Interviewer: The starting design is a nanobody against an SH3b domain-containing protein from Actinomycetes.

The target sequence is: MNTKRTAVTTAAVLTLLGTLFASPAAAAPPQGDFTATGVKIRSSYHTDSSVRGHGNPGDGYTWMGGQSNAEAVHCPDGSVKDHWTYVHNNRTGVEGYVSDCFIREF

The starting binder is: QLQLVESGGGLVQAGGSMRLSCAASGFTRIYWMGWHRQAPGKQRELVAKILDDSTRFDDSVKGRFTISRDNTKNTVYLQMNSLKVEDTAVYYCAALEYVSGKYSVYWGQGTQVTVSS

Predicted complex (target, then binder):
């Protein structure tokens, strides 16, 4: 029985004599996506920090926390944001900080 | 055996408070833990999640709910204040685990929260 395969996200409880189990593992669904091509994924929450890789629309990301009151970034829509999200790019596996200007959380 | 064990649900009057707990056991590395909820006829939606000092809340619960985590017990808590009838749902504990280069989400069995007017 392959109980470790990606499966239905609803509970699949294996109950043996009153024992409860967590649902079978499923691939993490994307928690957001990149809103532009070539979004820089950086080593820190500063625009002068090194670039570890990039995100593109359709890559999707997993939320890994963030930093409030960080370097402010002027967004393409004219707003200014000072929050950076630490992401795991679901297509490439690259992890790092992205300004909230360039992501959309689902 | 991997387990997420929820407790604390039940019936509460609108305006009241309730605290949910979820203990995780058997996990190798848990990144975030959190809570989702599913009201009748609706899709499961995020309520809150926590990783270290980072938290994220759905807008509908900001200012009313708080989340905390005891990493030594791998236990997450949801404090729900100023409850509304609209908060009635099954509340599911969730945990993100990293094993063998892969992130996976695990779910608890859910606990019913019913808010009466």
């Amino acid at each position: 029985m392959n109980t470790k395969r990606t499966a239905v996200t609803t509970a699949a409880v294996l109950t043996l004599l009153g024992t409860l189990f967590a649902s079978p593992a499923a691939a993490a669904p994307p928690q957001g996506d990149f809103t532009a091509t070539g979004v820089k994924i950086r080593s820190s929450y500063h625009t002068d920090s090194s670039v570890r890789g990039h995100g593109n629309p359709g890559d999707g990301y997993t939320w890994m926390g963030g930093q409030s009151n960080a370097e402010a970034v002027h967004c393409p829509d004219g707003s200014v944001k000072d929050h950076w999200t630490y992401v795991h790019n679901n297509r490439t596996g690259v992890e790092g900080y992205v300004s909230d200007c360039f992501i959309r959380e689902f | 055996q991997l387990q997420l064990v929820e407790s604390g649900g039940g019936l509460v009057q609108a305006g009241g408070s309730m605290r949910l707990s979820c203990a995780a056991s058997g996990f190798t590395r848990i990144y975030w833990m959190g809570w989702h909820r599913q009201a009748p006829g609706k899709q499961r939606e995020l309520v809150a999640k926590i990783l270290d000092d980072s938290t994220r809340f759905d807008d509908s619960v900001k200012g009313r709910f708080t989340i905390s985590r005891d990493n030594t017990k791998n236990t997450v808590y949801l404090q729900m204040n100023s409850l509304k009838v609209e908060d009635t749902a099954v509340y599911y504990c969730a945990a993100l685990e990293y094993v063998s280069g892969k992130y996976s989400v695990y779910w608890g069995q859910g606990t019913q929260v019913t808010v009466s007017s």

How does it sit?

Designer: Every pose and ranking here reflects how a structure prediction sees the interface, and none is a laboratory measurement. Numbering is sequential along each chain, without an antibody scheme.

The binder's CDR3 and nearby framework lie along the target's alanine-rich stretch from Phe21 to Ala28, while binder Tyr103 reaches target Met64 and His88. Trp32 in CDR1 and Lys49, Leu51, Ser54 and Arg56 in CDR2 gather around target Trp63. Lys49 and Arg56 also form salt bridges with target Glu105.

Interviewer: What does Ser104Leu do in the binder's CDR3?

Designer: It ranks better and becomes the baseline. Serine has no steady contact, whereas leucine rests against target Ala25, and binder Trp32 gains a hydrogen bond to target Gln31. A nonpolar side chain plausibly suits this run of alanines.

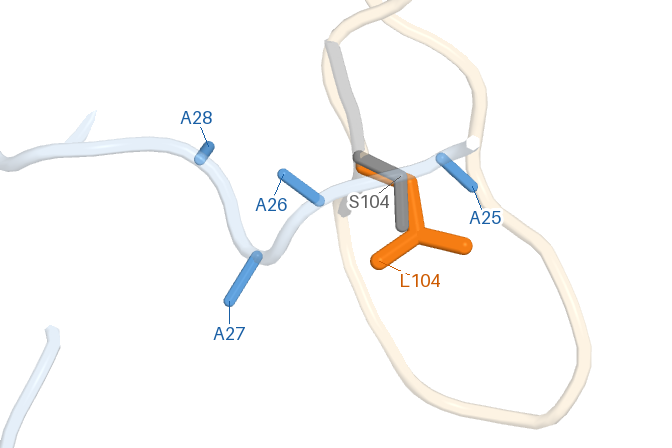
Ser104Leu beside target Ala25 to Ala28, with the old side chain gray, the new one orange and target residues blue. Dashes in these pictures mark polar contacts in a single prediction; the text follows the consensus of the predictions, so the two can differ.

Interviewer: And Tyr103Phe with Val105Ile, in the same loop?

Designer: That variant is far superior by the score, and both mutations are kept. Without its hydroxyl, residue 103 loses a hydrogen bond to target Glu95, but the ring still meets Met64 and His88 and adds Thr62, which binder Leu96 stops touching. Isoleucine, like valine, lies against target Ala28. Backbone hydrogen bonds persist from 103 to target Ala28 and from 105 to target Ala26. The nonpolar fit may be snugger, though neither mutation can take the credit alone.

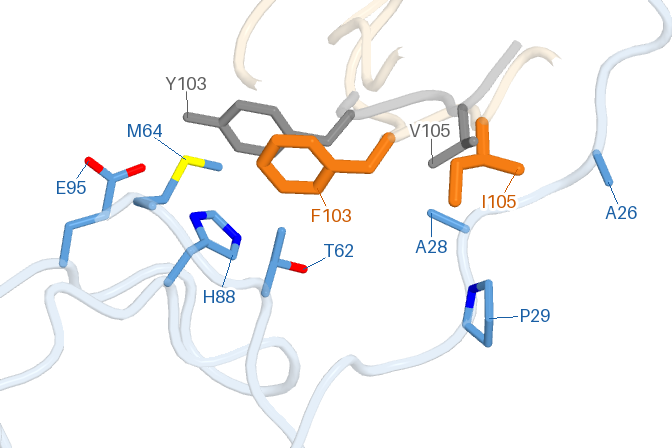
Tyr103Phe and Val105Ile with target Ala26, Ala28, Thr62, Met64, His88 and Glu95.

Interviewer: What about Trp32Phe in CDR1, together with Ile105Met?

Designer: It ranks about level, so the baseline stays. Phenylalanine touches target Gln31 and Trp63 as tryptophan does, and methionine preserves the contacts with target Ala26 and Ala28. A smaller aromatic and a flexible nonpolar chain seem tolerable together.

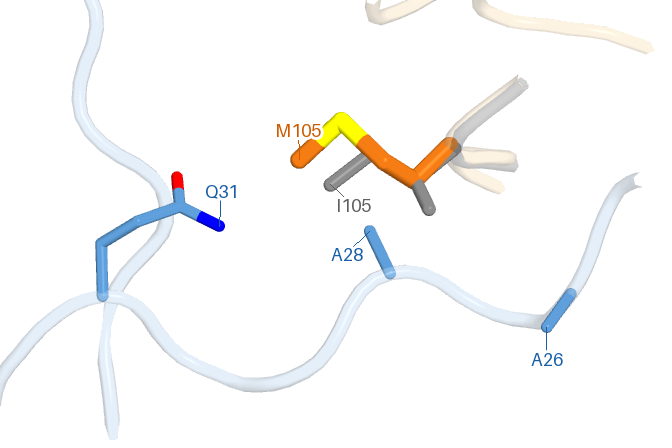
Ile105Met near target Ala26, Ala28 and Gln31.

Interviewer: How does Leu104Asn fare with Ile105Tyr?

Designer: It ranks far worse. In the baseline, Leu104 now only grazes target Ala26 to Ala28. Asparagine settles against target Ala25, tyrosine keeps isoleucine's contacts, and binder Trp107 and Gln109 add packing with target Ser23 and Leu20 respectively. The contacts don't explain the drop.

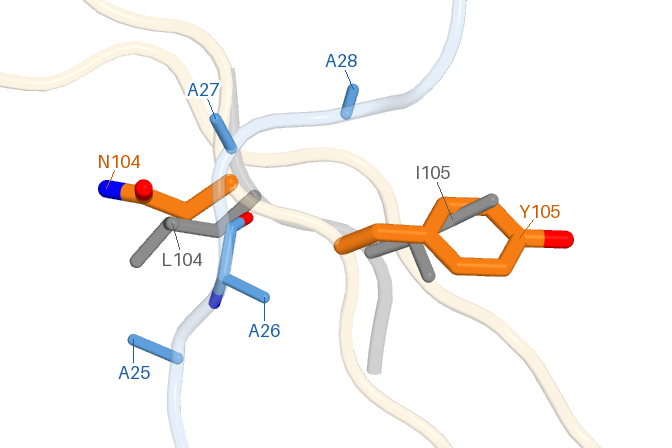
Leu104Asn and Ile105Tyr along target Ala25 to Ala28.

Interviewer: Suppose Lys49Val in CDR2 is paired with Leu104Tyr.

Designer: The result is far inferior by the score. Valine still touches target Trp63 but cannot make lysine's salt bridge to Glu105, while tyrosine lies against target Ala26 and Ala27. The lost charge is a plausible cause, although the tyrosine may contribute.

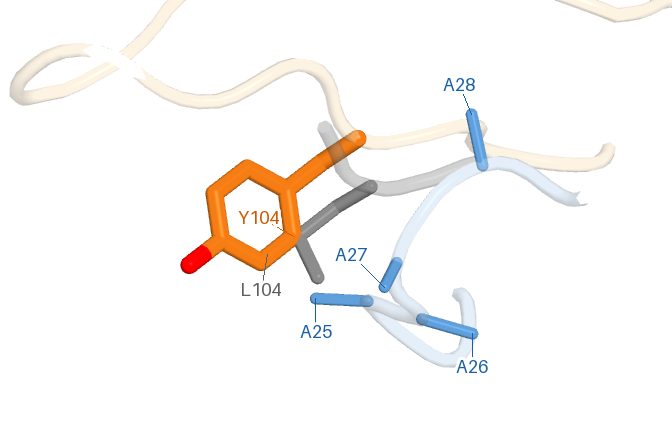
Leu104Tyr beside target Ala25 to Ala28.

Interviewer: What happens with Ile105His alone?

Designer: The variant ranks far worse. The backbone bond to target Ala26 and the packing against Ala28 both survive, so no lost contact accounts for it. A polar ring may be a poorer partner for alanine's methyl group than an aliphatic chain is.

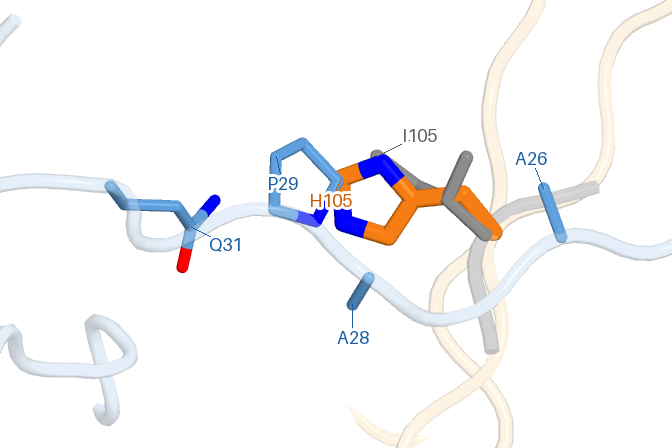
Ile105His with target Ala26, Ala28, Pro29 and Gln31.

Interviewer: And Leu51Ala in CDR2, with Ile105Val?

Designer: By the score, it is far inferior. Leucine spans target Trp63 and Met64, whereas alanine reaches only Trp63. Valine keeps the contacts at 105, and binder Tyr106 picks up target Ala22. Both mutations remove nonpolar bulk, which probably loosens the fit, but their effects can't be separated.

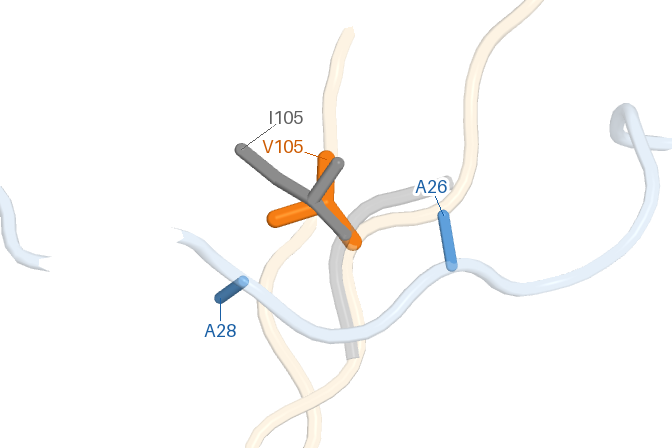
Ile105Val next to target Ala26 and Ala28.

Interviewer: How about Lys49Phe?

Designer: This ranks far worse. Lysine offers a hydrocarbon stem to target Trp63 and a positive tip to Glu105. Phenylalanine could supply only the nonpolar part, which may be the trouble, but the prediction gives no reliable placement in which to check.

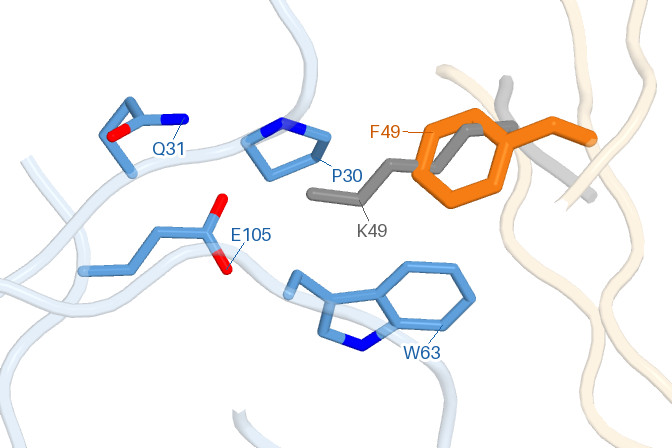
Lys49Phe with target Pro30, Gln31, Trp63 and Glu105.

Interviewer: What comes of Ile50Tyr and Ser54Leu, both in CDR2?

Designer: Together they are far inferior by the score. In the baseline, Ile50 just brushes target Trp63, while Ser54 sits against Trp63 and Gly65 and hydrogen-bonds to the backbone of Gly66. Leucine's side chain cannot make that bond, and either larger residue might crowd the site. The variant's position is too uncertain to say more.

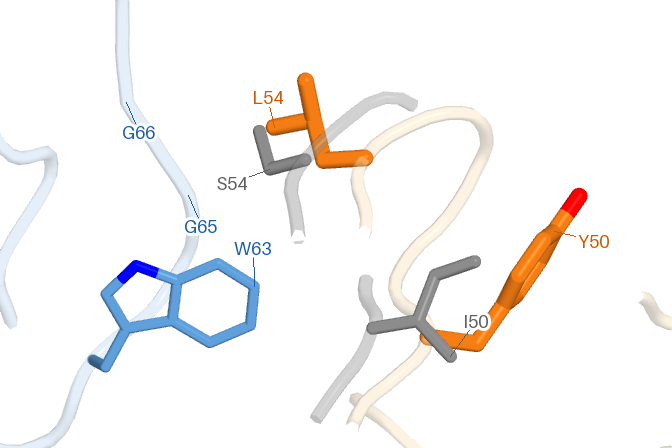
Ile50Tyr and Ser54Leu near target Trp63, Gly65 and Gly66.

Interviewer: And if Trp32Phe comes with Phe103Val?

Designer: Then the design ranks far worse. It has no dependable pose to compare with the baseline's contacts. Since Trp32Phe is tolerated alongside Ile105Met, suspicion falls on valine, which may be too short to cover target Thr62, Met64 and His88 as the ring does.

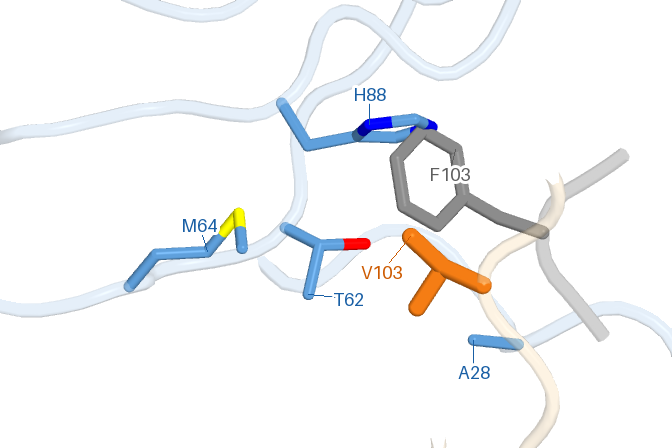
Phe103Val with target Ala28, Thr62, Met64 and His88.

Interviewer: Where does Lys49Trp with Leu104Trp land?

Designer: Far inferior to the baseline by the score. The pair removes the charge facing target Glu105 and puts a bulky ring where leucine only skims the target's alanines. Either could matter, and the new contacts can't be read with confidence.

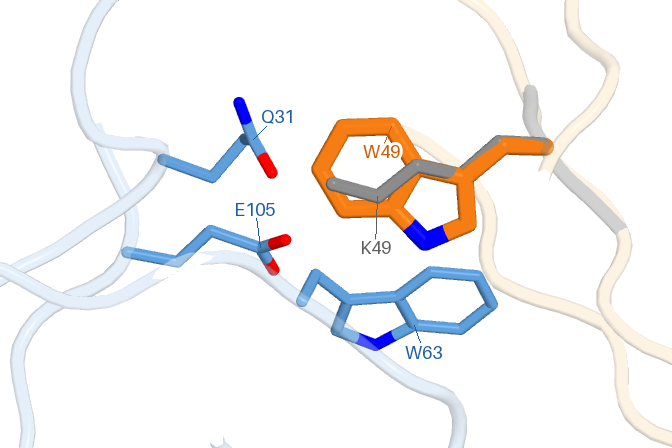
Lys49Trp, with the variant laid onto the earlier design's pose, near target Gln31, Trp63 and Glu105.

Interviewer: What about Leu51Met with Phe103Pro?

Designer: That pair ranks far worse. Methionine retains target Trp63 and Met64. Proline touches target Ala28, Thr62 and His88 but gives up Met64. Elsewhere, binder Tyr98 meets Met64 and hydrogen-bonds to His88, and binder Trp32 bonds to the Trp63 backbone. Those gains may not offset the missing aromatic ring, and proline, with no backbone NH, is generally awkward beside a strand.

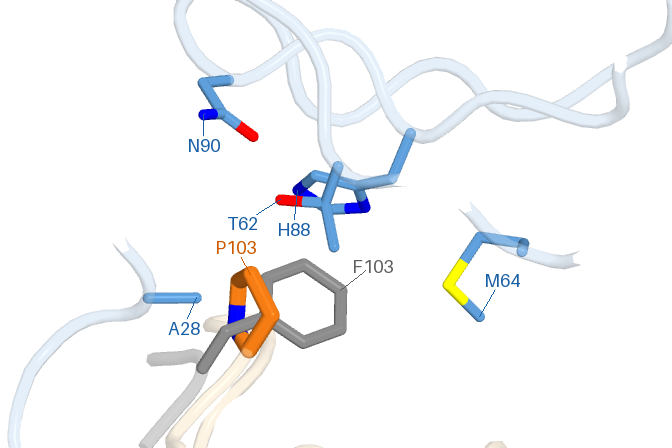
Phe103Pro among target Ala28, Thr62, Met64, His88 and Asn90.

Interviewer: And Lys49Leu by itself?

Designer: It is far inferior by the score. Leucine stays against target Trp63, but the salt bridge to Glu105 disappears and the binder shifts. As with valine, phenylalanine and tryptophan here, nonpolar surface seems a poor substitute for lysine.

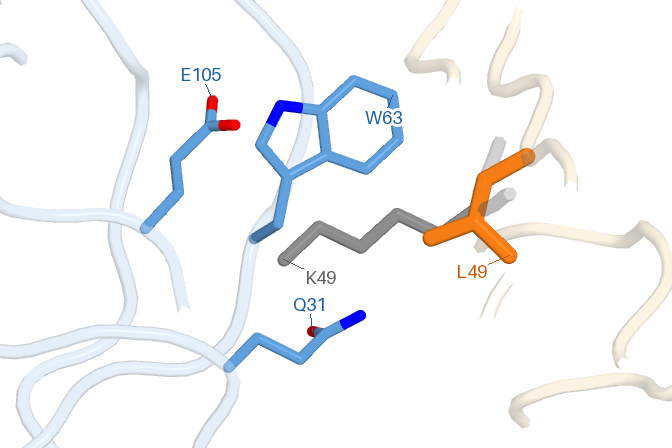
Lys49Leu beside target Gln31, Trp63 and Glu105.

Interviewer: How do Ser54Asp in CDR2 and Tyr106His in CDR3 do together?

Designer: They rank better, and both join the baseline. Aspartate keeps serine's contacts with target Trp63 and Gly65 and its bond to the Gly66 backbone. It adds packing against Gly66 and His83, plus a hydrogen bond to His83. Histidine rests on target Ala25 as tyrosine does, and binder Leu51 gains target Gly65. The carboxylate's reach to His83 is an appealing explanation, but no variant isolates it.

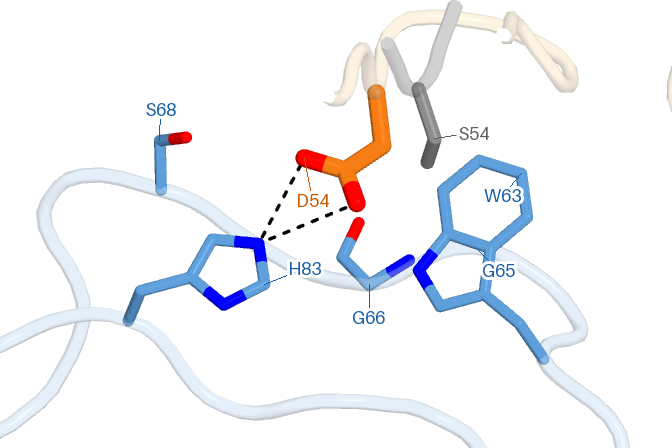
Ser54Asp with target Trp63, Gly65, Gly66, Ser68 and His83.

Interviewer: What does Ile105His do on this baseline?

Designer: It ranks far worse here too. Isoleucine pairs with the backbone of target Ala26 and leans on Ala28, whereas the histidine variant has no trustworthy placement. The repeat supports a preference for an aliphatic side chain.

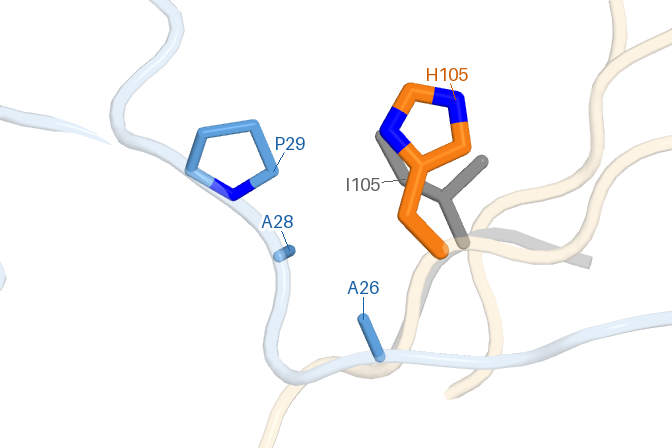
Ile105His near target Ala26, Ala28 and Pro29.

Interviewer: And Ile50Pro with Phe103Ile?

Designer: By the score, that variant is far inferior. Residue 50 loses its faint touch on target Trp63, and the binder takes a different pose. Residue 103 leaves target Ala28, Thr62, Met64 and His88 for target Pro29, Pro30 and Phe106. Proline may distort CDR2, or the lost ring may release CDR3.

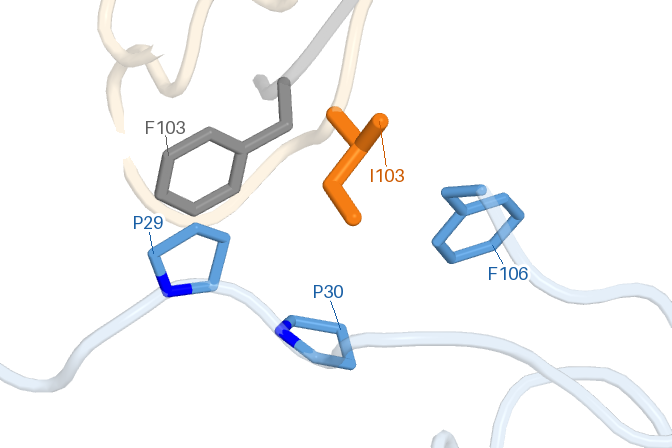
Phe103Ile, with the old binder laid onto the new pose, near target Pro29, Pro30 and Phe106.

Interviewer: Which design ranks best overall?

Designer: The one carrying Ser54Asp, Tyr103Phe, Ser104Leu, Val105Ile and Tyr106His. It ranks far better than the start, and its predicted interface is confident.

Its sequence is: QLQLVESGGGLVQAGGSMRLSCAASGFTRIYWMGWHRQAPGKQRELVAKILDDDTRFDDSVKGRFTISRDNTKNTVYLQMNSLKVEDTAVYYCAALEYVSGKFLIHWGQGTQVTVSS

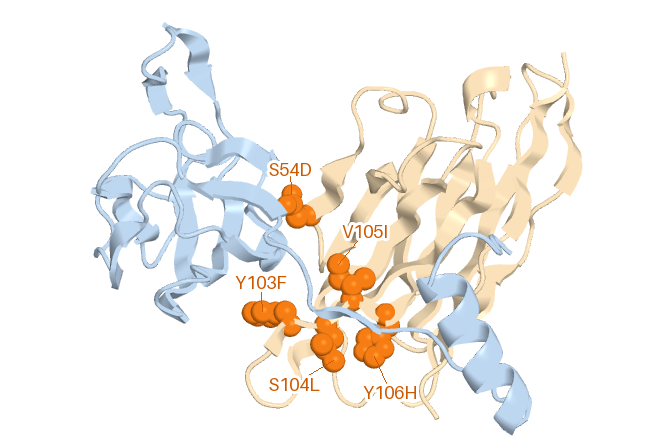
The whole final complex, with the target pale blue, the binder pale orange and side chains that differ from the start as orange spheres.

Interviewer: So what does this target want from a binder?

Designer: The predictions favor a CDR3 that pairs its backbone with target Ala26 and Ala28 and offers nonpolar side chains. That means phenylalanine at 103 against target Thr62, Met64 and His88, leucine at 104 despite its light contact, and isoleucine, or perhaps methionine, at 105. Binder His106 and Trp107 continue along target Ala25 to Ser23.

Around target Trp63, they favor an aromatic at binder position 32, leucine at 51, and a small polar residue at 54, where aspartate bonds to target Gly66 and His83. Lysine is preferred at 49, although in the best design it only lies against Trp63, and binder Arg56 makes the salt bridges to target Asp100 and Glu105.

They disfavor hydrophobic replacements for Lys49 and histidine at 105. On evidence from paired mutations only, they also disfavor losing the aromatic ring at 103, shrinking 51, tyrosine or proline at 50, leucine at 54, asparagine or large rings at 104, and tyrosine at 105.